Remodelling a minibinder against an archaeal protein kinase

The target is a non-specific serine/threonine protein kinase from Archaea, or possibly one domain of it.

Target sequence: MAEKIRTIVPVEDLSRDPYRSLIAYPDPTPDALESRIGQLRDLGVTELEFCGPLSIGKLAVLGKGVVGIVFSGRAGDRPAAVKIRRVDSRRPNMNHEADMVKTANSAGIGPDFLGVSRDILMMQFVEGKSLPSWITSLRGRGTRARVRSTFKALFEQCVKLDAYGLDHGELSRAHKNVLVSDDDKPWILDFESASLMRRVNNFTSIAQYLLLSGRFSRKVERVLGAVEKDELVNYLREYKSGRTNYAFEAVQKMLRL

The starting binder is a helical miniprotein of 63 residues: MKEEYEKVKKEFLKLAKNGKVKTFEGYQLAANLNFLSKGLDEETQKDYKEIFKLFKKLLKEEK

This is the structural model for those sequences.
Amino acid sequence: MAEKIRTIVPVEDLSRDPYRSLIAYPDPTPDALESRIGQLRDLGVTELEFCGPLSIGKLAVLGKGVVGIVFSGRAGDRPAAVKIRRVDSRRPNMNHEADMVKTANSAGIGPDFLGVSRDILMMQFVEGKSLPSWITSLRGRGTRARVRSTFKALFEQCVKLDAYGLDHGELSRAHKNVLVSDDDKPWILDFESASLMRRVNNFTSIAQYLLLSGRFSRKVERVLGAVEKDELVNYLREYKSGRTNYAFEAVQKMLRL
Amino acid sequence: MKEEYEKVKKEFLKLAKNGKVKTFEGYQLAANLNFLSKGLDEETQKDYKEIFKLFKKLLKEEK
Repeated sequence: MAEKIRTIVPVEDLSRDPYRSLIAYPDPTPDALESRIGQLRDLGVTELEFCGPLSIGKLAVLGKGVVGIVFSGRAGDRPAAVKIRRVDSRRPNMNHEADMVKTANSAGIGPDFLGVSRDILMMQFVEGKSLPSWITSLRGRGTRARVRSTFKALFEQCVKLDAYGLDHGELSRAHKNVLVSDDDKPWILDFESASLMRRVNNFTSIAQYLLLSGRFSRKVERVLGAVEKDELVNYLREYKSGRTNYAFEAVQKMLRL
Repeated sequence: MKEEYEKVKKEFLKLAKNGKVKTFEGYQLAANLNFLSKGLDEETQKDYKEIFKLFKKLLKEEK
């Protein structure tokens, strides 16, 4: 008889089907699987929970990218996000992304770094809604103030990343890379594409997503009113040209932040 | 734009002297120096690298 598929699986059982195909995705070998199970144990992971918006076969995960798959997990009683490197990843280990997360954490940004091994990155688990889900969930008096407060915080986080010279690289897709928690705090996620070598574009990229993206920016307009888009584009150019404080303040004024 | 870089650098160093780098104003000035330096000569870009080292050091030290 086929074994029952569980959603919460202890680390010692992850070598079994169907879990093994996700632990050493896409093509598990005995060595890769054994190594990754050992790494999970060494990091203190006790179990994974197969949940999230993405399904791979019969199992749900929090996310999948070119570098790895992100699982919900636990280190004893403590929840964690557990990213496991794909065996077909062009990156040889998780050290680059770990360094980017630690750098973001130095500026107070992103989920807390919890640990790293060759193939596994552990981070704080963040519960929240995507920006589109969050803004459509808002009800009643005070919605405008909540949106302004969250946007102010998100813009400030992006300026801090710019100051730290860390380019996130994916904030034009902030619907995938920003969660808003129950206390309206924005969380920038997924530093897999981040770089200390590229020109920083974090403030300008998030401003473009929030105010110029089309679908999401129309939701914003329904709450905050429209902005003069030509003026915004000019301010974003000014920011990138070195009139950073002027442009930041101008955008804040446009949105009454 | 070398003049604007030097002006912002003076403001940043004043904040640093007063232990105020770990404030949003400190981050704004650091970001401003980052962007200004990229459009300027190699001497200024080297100067910015030293300012950035100071910035990182002070972020670790300030409460």

The site is mostly helical. On one side are the target's Glu156, Val159, Lys160 and Asp162 to Gly165; on the other, Tyr239 to Asn245 and Phe248, with Arg199 and Val200 in a loop nearby. The binder lays its second helix across this surface, while its third helix covers Tyr164. Throughout, residues numbered up to 63 are the binder's and those above 150 are the target's.

All structures and effects here come from comparing computed models of the complex, and none is measured. Each mutant is built on, and judged against, the best design so far, which I call the reference.

Mutant 1. N32S shortens an asparagine in the second helix that rests against the target's Thr244. What happens to predicted binding is that it goes up. Ser32 keeps Thr244 and adds a hydrogen bond to the backbone of Gly242, and the binder's Gln28 settles against Val159, Thr244 and Phe248. The smaller side chain probably lets the helix sit closer to this loop. The mutant becomes the reference.

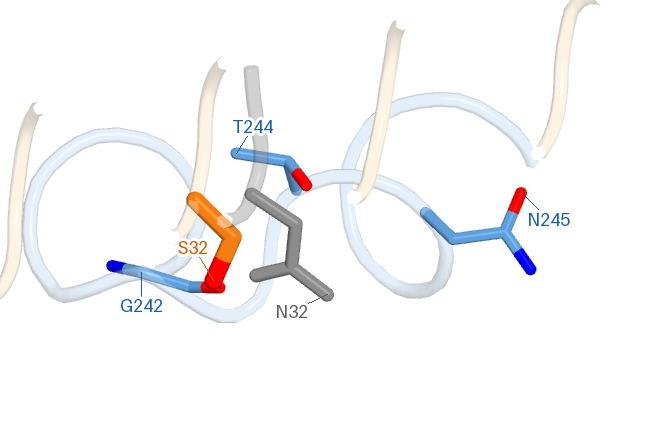
N32S beside the target's Gly242, Thr244 and Asn245, with the old side chain gray, the new one orange and target residues blue. Here and below, any dashes link polar atoms that lie close in one sampled model; the discussion ignores those that don't recur across predictions.

Mutant 2. In F24Y+A31P+F35L+F52M, the outgoing Phe24 touches Glu156, Val159 and Phe248; Ala31 meets Asp162 and Ala163; Phe35 lies among Val200, Tyr239, Lys240 and Thr244; and Phe52 contacts Tyr164. With these replacements, predicted binding weakens sharply. Tyr24 leaves Glu156 and Val159, and Gln28 loses Val159 and Thr244. Proline within a helix is a natural suspect, since it cannot donate a backbone hydrogen bond, but its share cannot be separated out.

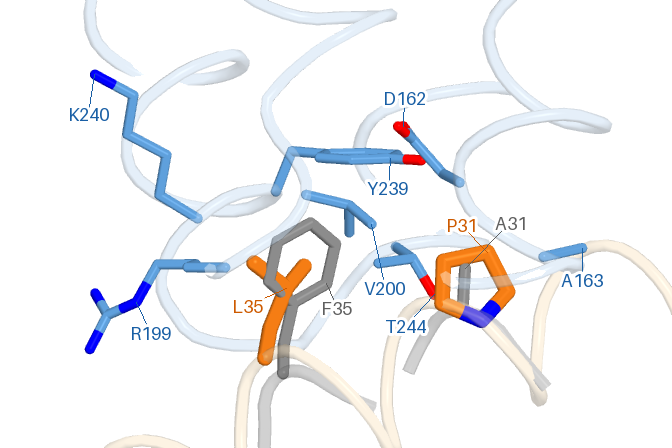
F35L and A31P near the target's Asp162, Ala163, Val200, Tyr239 and Lys240.

Mutant 3. Next comes Q28L+N34R+K38Y+K63Q. Gln28 lies against Val159, Thr244, Asn245 and Phe248 and hydrogen-bonds to Thr244, Asn34 only grazes the target, and neither lysine holds a lasting contact. The modelled association seems to improve. Leu28 keeps the same neighbours and the backbone hydrogen bond to Thr244, offering this partly hydrophobic patch a nonpolar side chain. Arg34 reaches Gly165 and bonds to the Asp162 backbone, while Tyr38 lies along Arg199 and bonds to the Val200 backbone. Gln63 stays clear. Several of these could contribute, and all four replacements enter the reference.

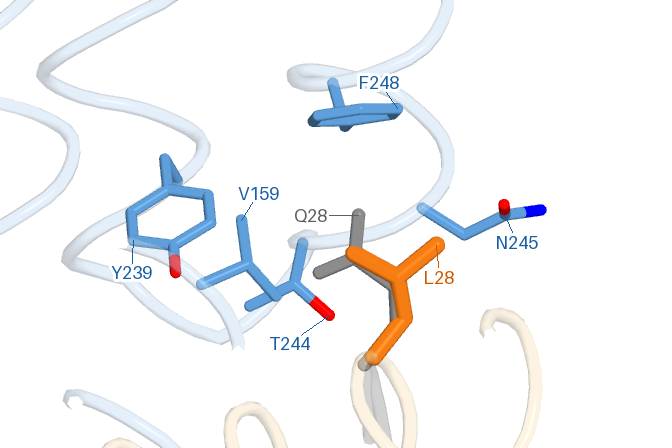
Q28L among the target's Val159, Tyr239, Thr244, Asn245 and Phe248.

Mutant 4. Y27D+L28I+S32K+F35Q runs along the second helix. Tyr27 contacts Lys160, Ala163 and Tyr164, Leu28 the Val159 patch, Ser32 the Gly242 backbone, and Phe35 the surface around Tyr239. This binder is predicted to underperform the reference by a wide margin. The model cannot place it reliably, so there are no new contacts to read. Losing two aromatic rings while reshaping two other interface residues may simply be too much at once.

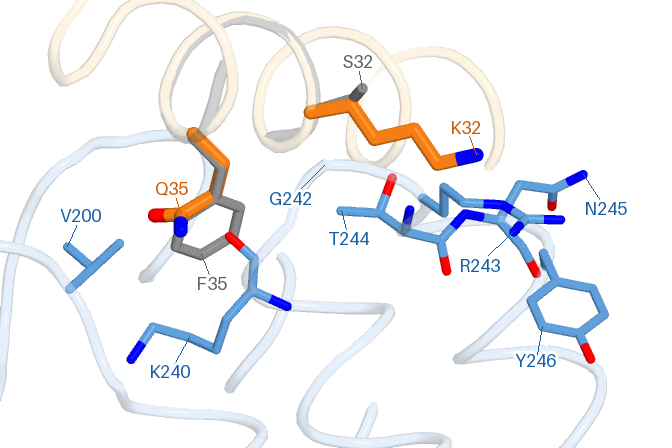
F35Q and S32K overlaid on the reference pose, near the target's Val200, Lys240, Gly242 and Thr244.

Mutant 5. K22N+F24M+E25R+L59A changes two residues without persistent target contacts, along with Phe24, on Glu156, Val159 and Phe248, and Leu59, on Tyr164. The result is a stronger predicted hit than the reference. Met24 keeps the phenylalanine's partners, Asn22 and Arg25 stay off the target, and Ala59 only brushes Tyr164. Tyr27 and Ala31 actually lose contacts, so the gain has no evident explanation at the interface, though flexible methionine may fit more easily than a ring. This is the new reference.

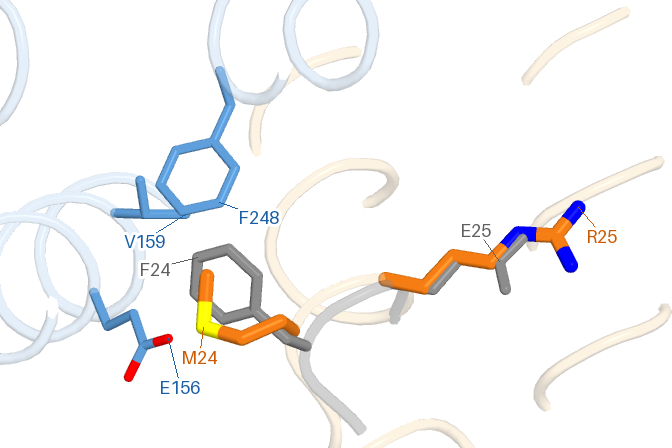
F24M and E25R with the target's Glu156, Val159 and Phe248.

Mutant 6. F35L on its own removes the ring that lies among Val200, Tyr239, Lys240 and Thr244. It keeps predicted affinity at about the baseline set by the reference. Leu35 retains only Val200 and Tyr239, while Arg34 picks up Val200 and the Leu196 backbone. The ring appears dispensable, and this replacement alone is unlikely to explain mutant 2. The reference keeps Phe35.

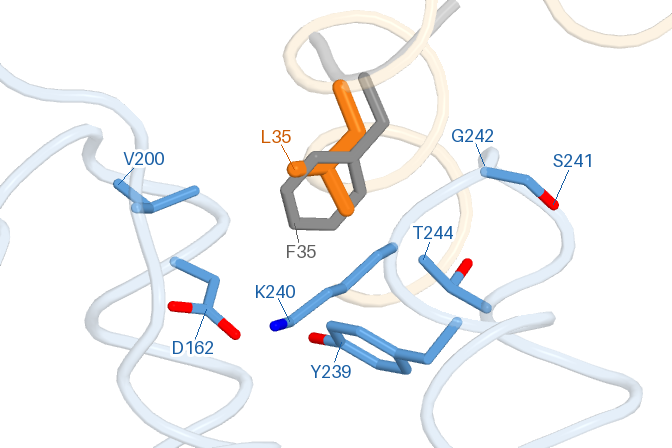
F35L near the target's Val200, Tyr239, Lys240 and Thr244.

Mutant 7. A31G deletes the methyl group that meets Asp162. Predicted binding stays put. Gly31 has only fleeting contact with Ala163 and Thr244, which suggests that the methyl contributes little. Ala31 remains.

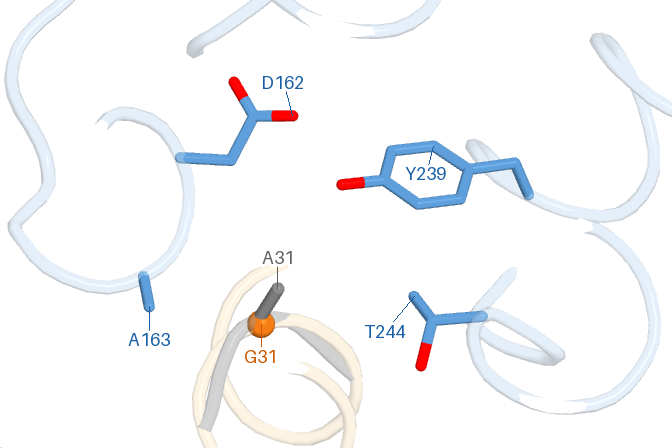
A31G facing the target's Asp162, Ala163, Tyr239 and Thr244.

Mutant 8. E4D+S32F+R34E+L36F involves Glu4, which forms a salt bridge from the first helix to Arg243; Ser32 and Leu36, both at Gly242; and Arg34, at Gly165. Computed binding weakens greatly, and no dependable arrangement of the complex emerges. Two new rings may crowd the Gly242 loop, Glu34 brings negative charge towards Asp162, and the shorter Asp4 may fall short of Arg243. None of these explanations is tested separately.

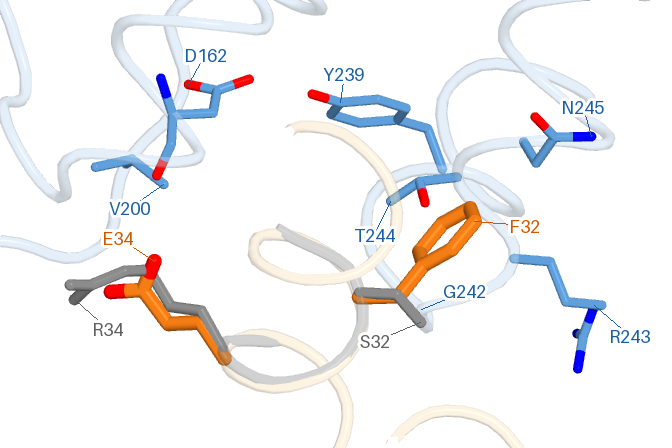
S32F and R34E superimposed on the reference pose, with the target's Asp162, Val200, Gly242 and Thr244.

Mutant 9. L28F enlarges the residue that sits against Val159, Thr244, Asn245 and Phe248. The predicted association seems to hold. Phe28 preserves those contacts and the backbone hydrogen bond, although Met24 loses Phe248 and Ser32 shifts from Thr244 towards Gly242. There is apparently room for a ring but no net benefit, and Leu28 stays.

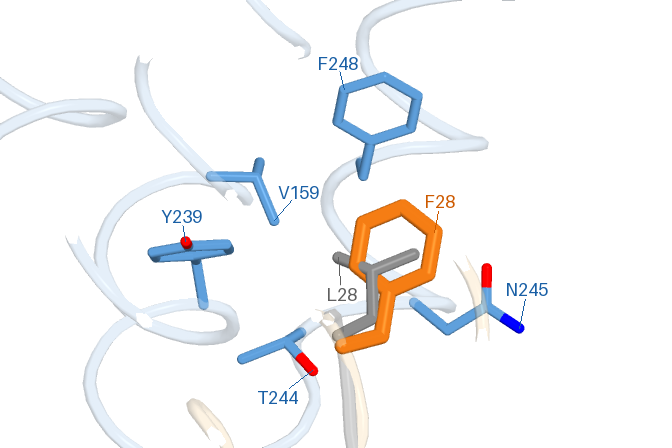
L28F against the target's Val159, Thr244, Asn245 and Phe248.

Mutant 10. A30V adds bulk to an alanine that scarcely reaches Ala163. This binder matches the reference in the prediction. Val30 and Tyr27 both now contact Ala163, while Arg34 lets go of Gly165. Extra coverage here seems to bring little, and the replacement is not kept.

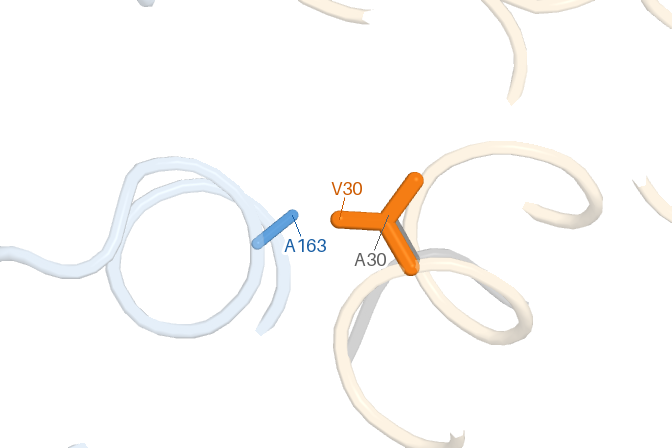
A30V next to the target's Ala163.

Mutant 11. Y27F takes the hydroxyl off the ring lying along Lys160. The prediction is for a hit comparable to the reference. Phe27 keeps Lys160 and adds Ala163, so the hydroxyl looks unnecessary. The reference retains Tyr27.

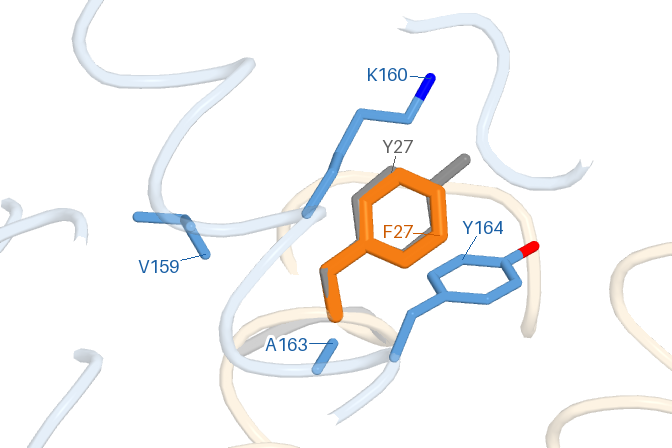
Y27F beside the target's Val159, Lys160, Ala163 and Tyr164.

Mutant 12. Y27W+L28I+R34I+F55Y alters the residues at Lys160, the Val159 patch and Gly165, together with Phe55, which covers Ala163 and Tyr164 from the third helix. Against the reference, the set lowers predicted affinity severely. The binder's placement is too uncertain to interpret. The added bulk at 27 and 55 could matter, as could two β-branched isoleucines in one helix, and I note that L28I also appears in mutant 4.

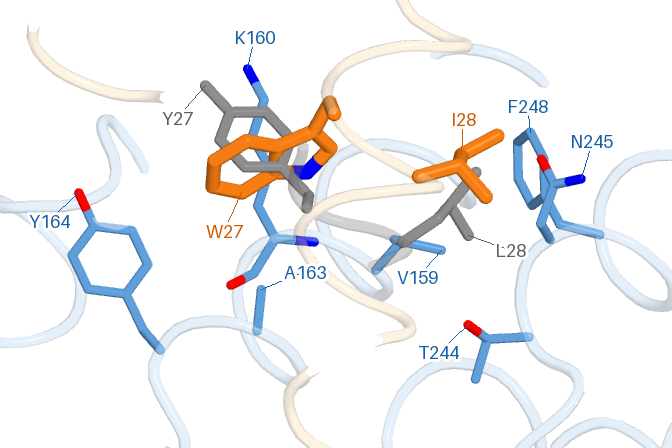
L28I and Y27W with the target's Val159, Lys160, Tyr164, Thr244 and Phe248.

Mutant 13. L28I+R34S+F35D+F55L replaces Leu28 at Val159 and Thr244, Arg34 at Gly165, Phe35 at Val200 and Tyr239, and Phe55 at Ala163 and Tyr164. Predicted binding goes down a long way. Ile28 loses Val159 and the backbone hydrogen bond, and Ser34 hardly engages, though Leu55 keeps its partners. Asp35 forms salt bridges with Arg199 and Lys240 but leaves Val200 and Tyr239. Exposed ion pairs compete with water, which may be why they fail to offset the losses.

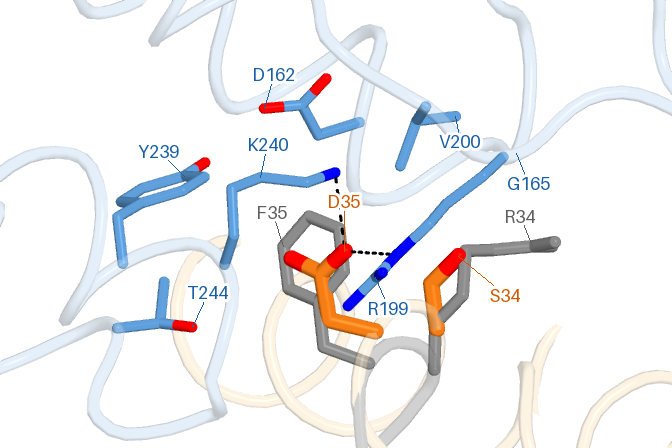
F35D and R34S near the target's Asp162, Gly165, Arg199, Val200 and Lys240.

Mutant 14. E4K+M24F+F35L+F55Y reverses the charge paired with Arg243, restores the original ring at Glu156, Val159 and Phe248, trims Phe35 near Tyr239, and adds a hydroxyl to Phe55 at Tyr164. Modelled binding weakens markedly. Lys4 loses the salt bridge, Phe24 and Tyr55 keep their predecessors' contacts, and Leu35 behaves as in mutant 6. Because F35L is neutral alone, suspicion falls on the others, with a lysine facing Arg243 the most obvious chemical mismatch.

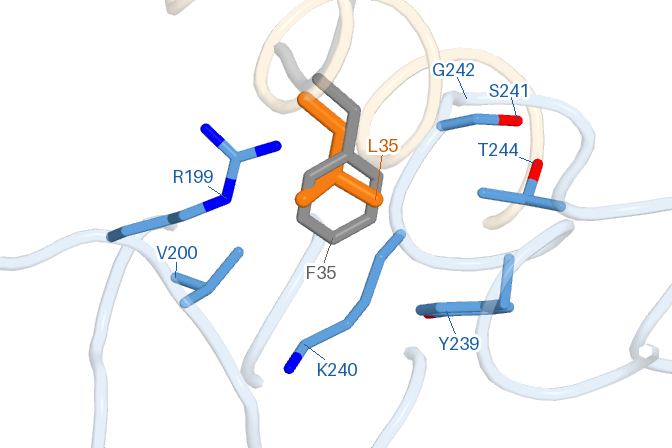
F35L with the target's Arg199, Val200, Tyr239 and Lys240.

Mutant 15. In L28I+L36F+Y48L+F55I, Leu28 starts on the Val159 patch, Leu36 on Gly242, Tyr48 at the fringe of Ala163, and Phe55 on Ala163 and Tyr164. The predicted association seems to deteriorate badly. Ile28 again misses Val159, this time with its backbone hydrogen bond intact. Ile55 gives up Ala163, Leu48 is off the target, and Phe36 still meets Gly242. Branching close to the backbone may keep isoleucine from spanning the patch as glutamine, leucine and phenylalanine do, though L28I never appears alone.

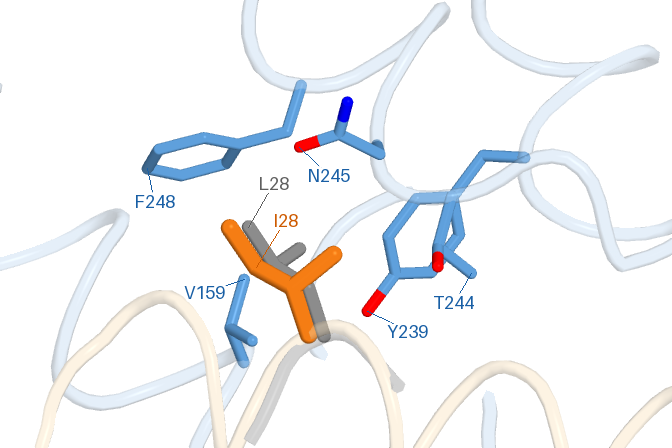
L28I among the target's Val159, Thr244, Asn245 and Phe248.

Mutant 16. Y27F+S32K+F35Y+L36A changes the ring on Lys160, the serine bonded to Gly242, the ring by Val200 and Tyr239, and the leucine on Gly242. This binder is predicted to roughly match the reference. Lys32 touches Gly242 without the hydrogen bond, and Ala36 loses contact. Tyr35, however, keeps the phenylalanine's neighbours, adds Gly242 and bonds to the Val200 backbone, and Phe27 adds Ala163. Gains may be cancelling losses; at any rate, position 32 need not always be small. The reference is unchanged.

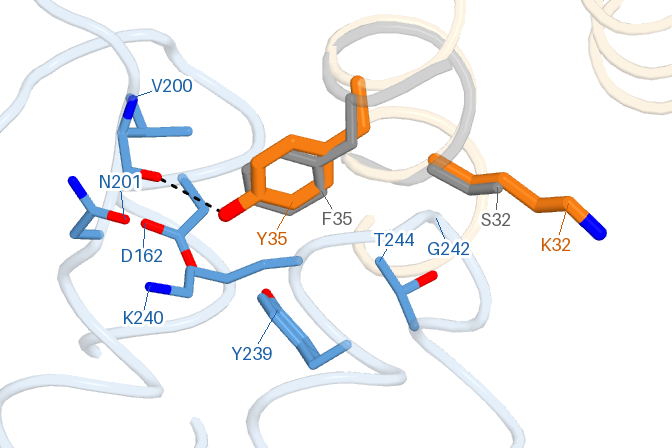
F35Y and S32K near the target's Val200, Tyr239, Lys240, Gly242 and Thr244.

Mutant 17. Y27E+A31S+L36M+F55K replaces Tyr27 at Lys160, Ala31 at Asp162, Leu36 at Gly242, and Phe55 at Ala163 and Tyr164. It comes out as a weaker predicted hit than the reference. Glu27 contacts Lys160 and Ala163 without forming a salt bridge, Ser31 bonds to the Ala163 backbone, Met36 only skims the loop, and Lys55 loses Tyr164. Exchanging two rings for charges plausibly leaves this nonpolar surface less well covered.

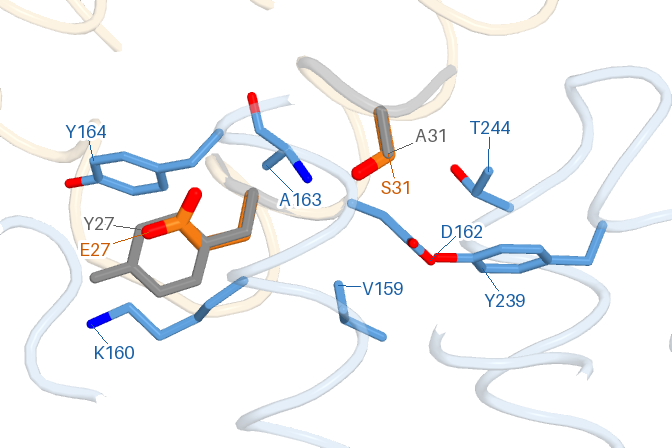
A31S and Y27E by the target's Lys160, Asp162, Ala163 and Tyr164.

Mutant 18. F35Q puts an amide in place of the ring among Val200, Tyr239, Lys240 and Thr244. It leaves predicted affinity near the reference level. Gln35 hydrogen-bonds to Arg199 and the Val200 backbone and stays against Lys240, while Arg34 and Tyr38 also engage Val200. Polar contacts can apparently stand in for the ring, so F35Q alone is unlikely to account for mutant 4. It is not carried forward.

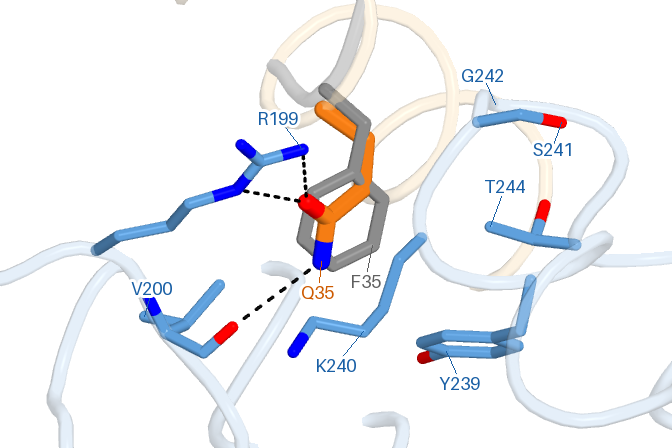
F35Q near the target's Arg199, Val200, Tyr239 and Lys240.

The best design overall is mutant 5, which carries K22N+F24M+E25R+Q28L+N32S+N34R+K38Y+L59A+K63Q. It is predicted to bind far better than the starting design, and its interface is modelled with confidence.

Final sequence: MKEEYEKVKKEFLKLAKNGKVNTMRGYLLAASLRFLSYGLDEETQKDYKEIFKLFKKLAKEEQ

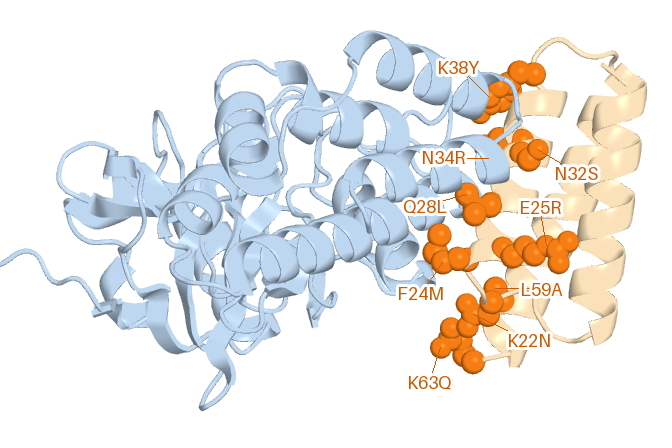
The whole final complex, with the target pale blue, the binder pale orange and the side chains that differ from the start as orange spheres.

The predictions favor a binder whose second helix carries most of the interface. Met24 and Leu28 cover the target's Val159 and Phe248, with phenylalanine an equal alternative at 28. Serine at 32, bonded to the Gly242 backbone, is the only improvement traced to a single replacement. Tyrosine or phenylalanine suits 27, along Lys160, and alanine or glycine suits 31. Position 35 is permissive, taking phenylalanine, leucine or glutamine, and tyrosine in combination. Around this core, the favored design has Arg34 at Gly165, Tyr38 on Arg199, Glu4 paired with Arg243, and Phe52 and Phe55 on Tyr164.

The cautions all come from combined replacements, so each is provisional. Predicted binding falls in every mutant that has isoleucine at 28, proline at 31, phenylalanine at 32 or 36, an acid at 27 or 35, or tryptophan at 27, and in every one that replaces Glu4, Arg34 or Phe55. On the whole, the models favor keeping Val159, Ala163 and Tyr164 under nonpolar side chains and the Arg243 salt bridge intact, with hydrogen bonds directed at the exposed backbone of the target's loops.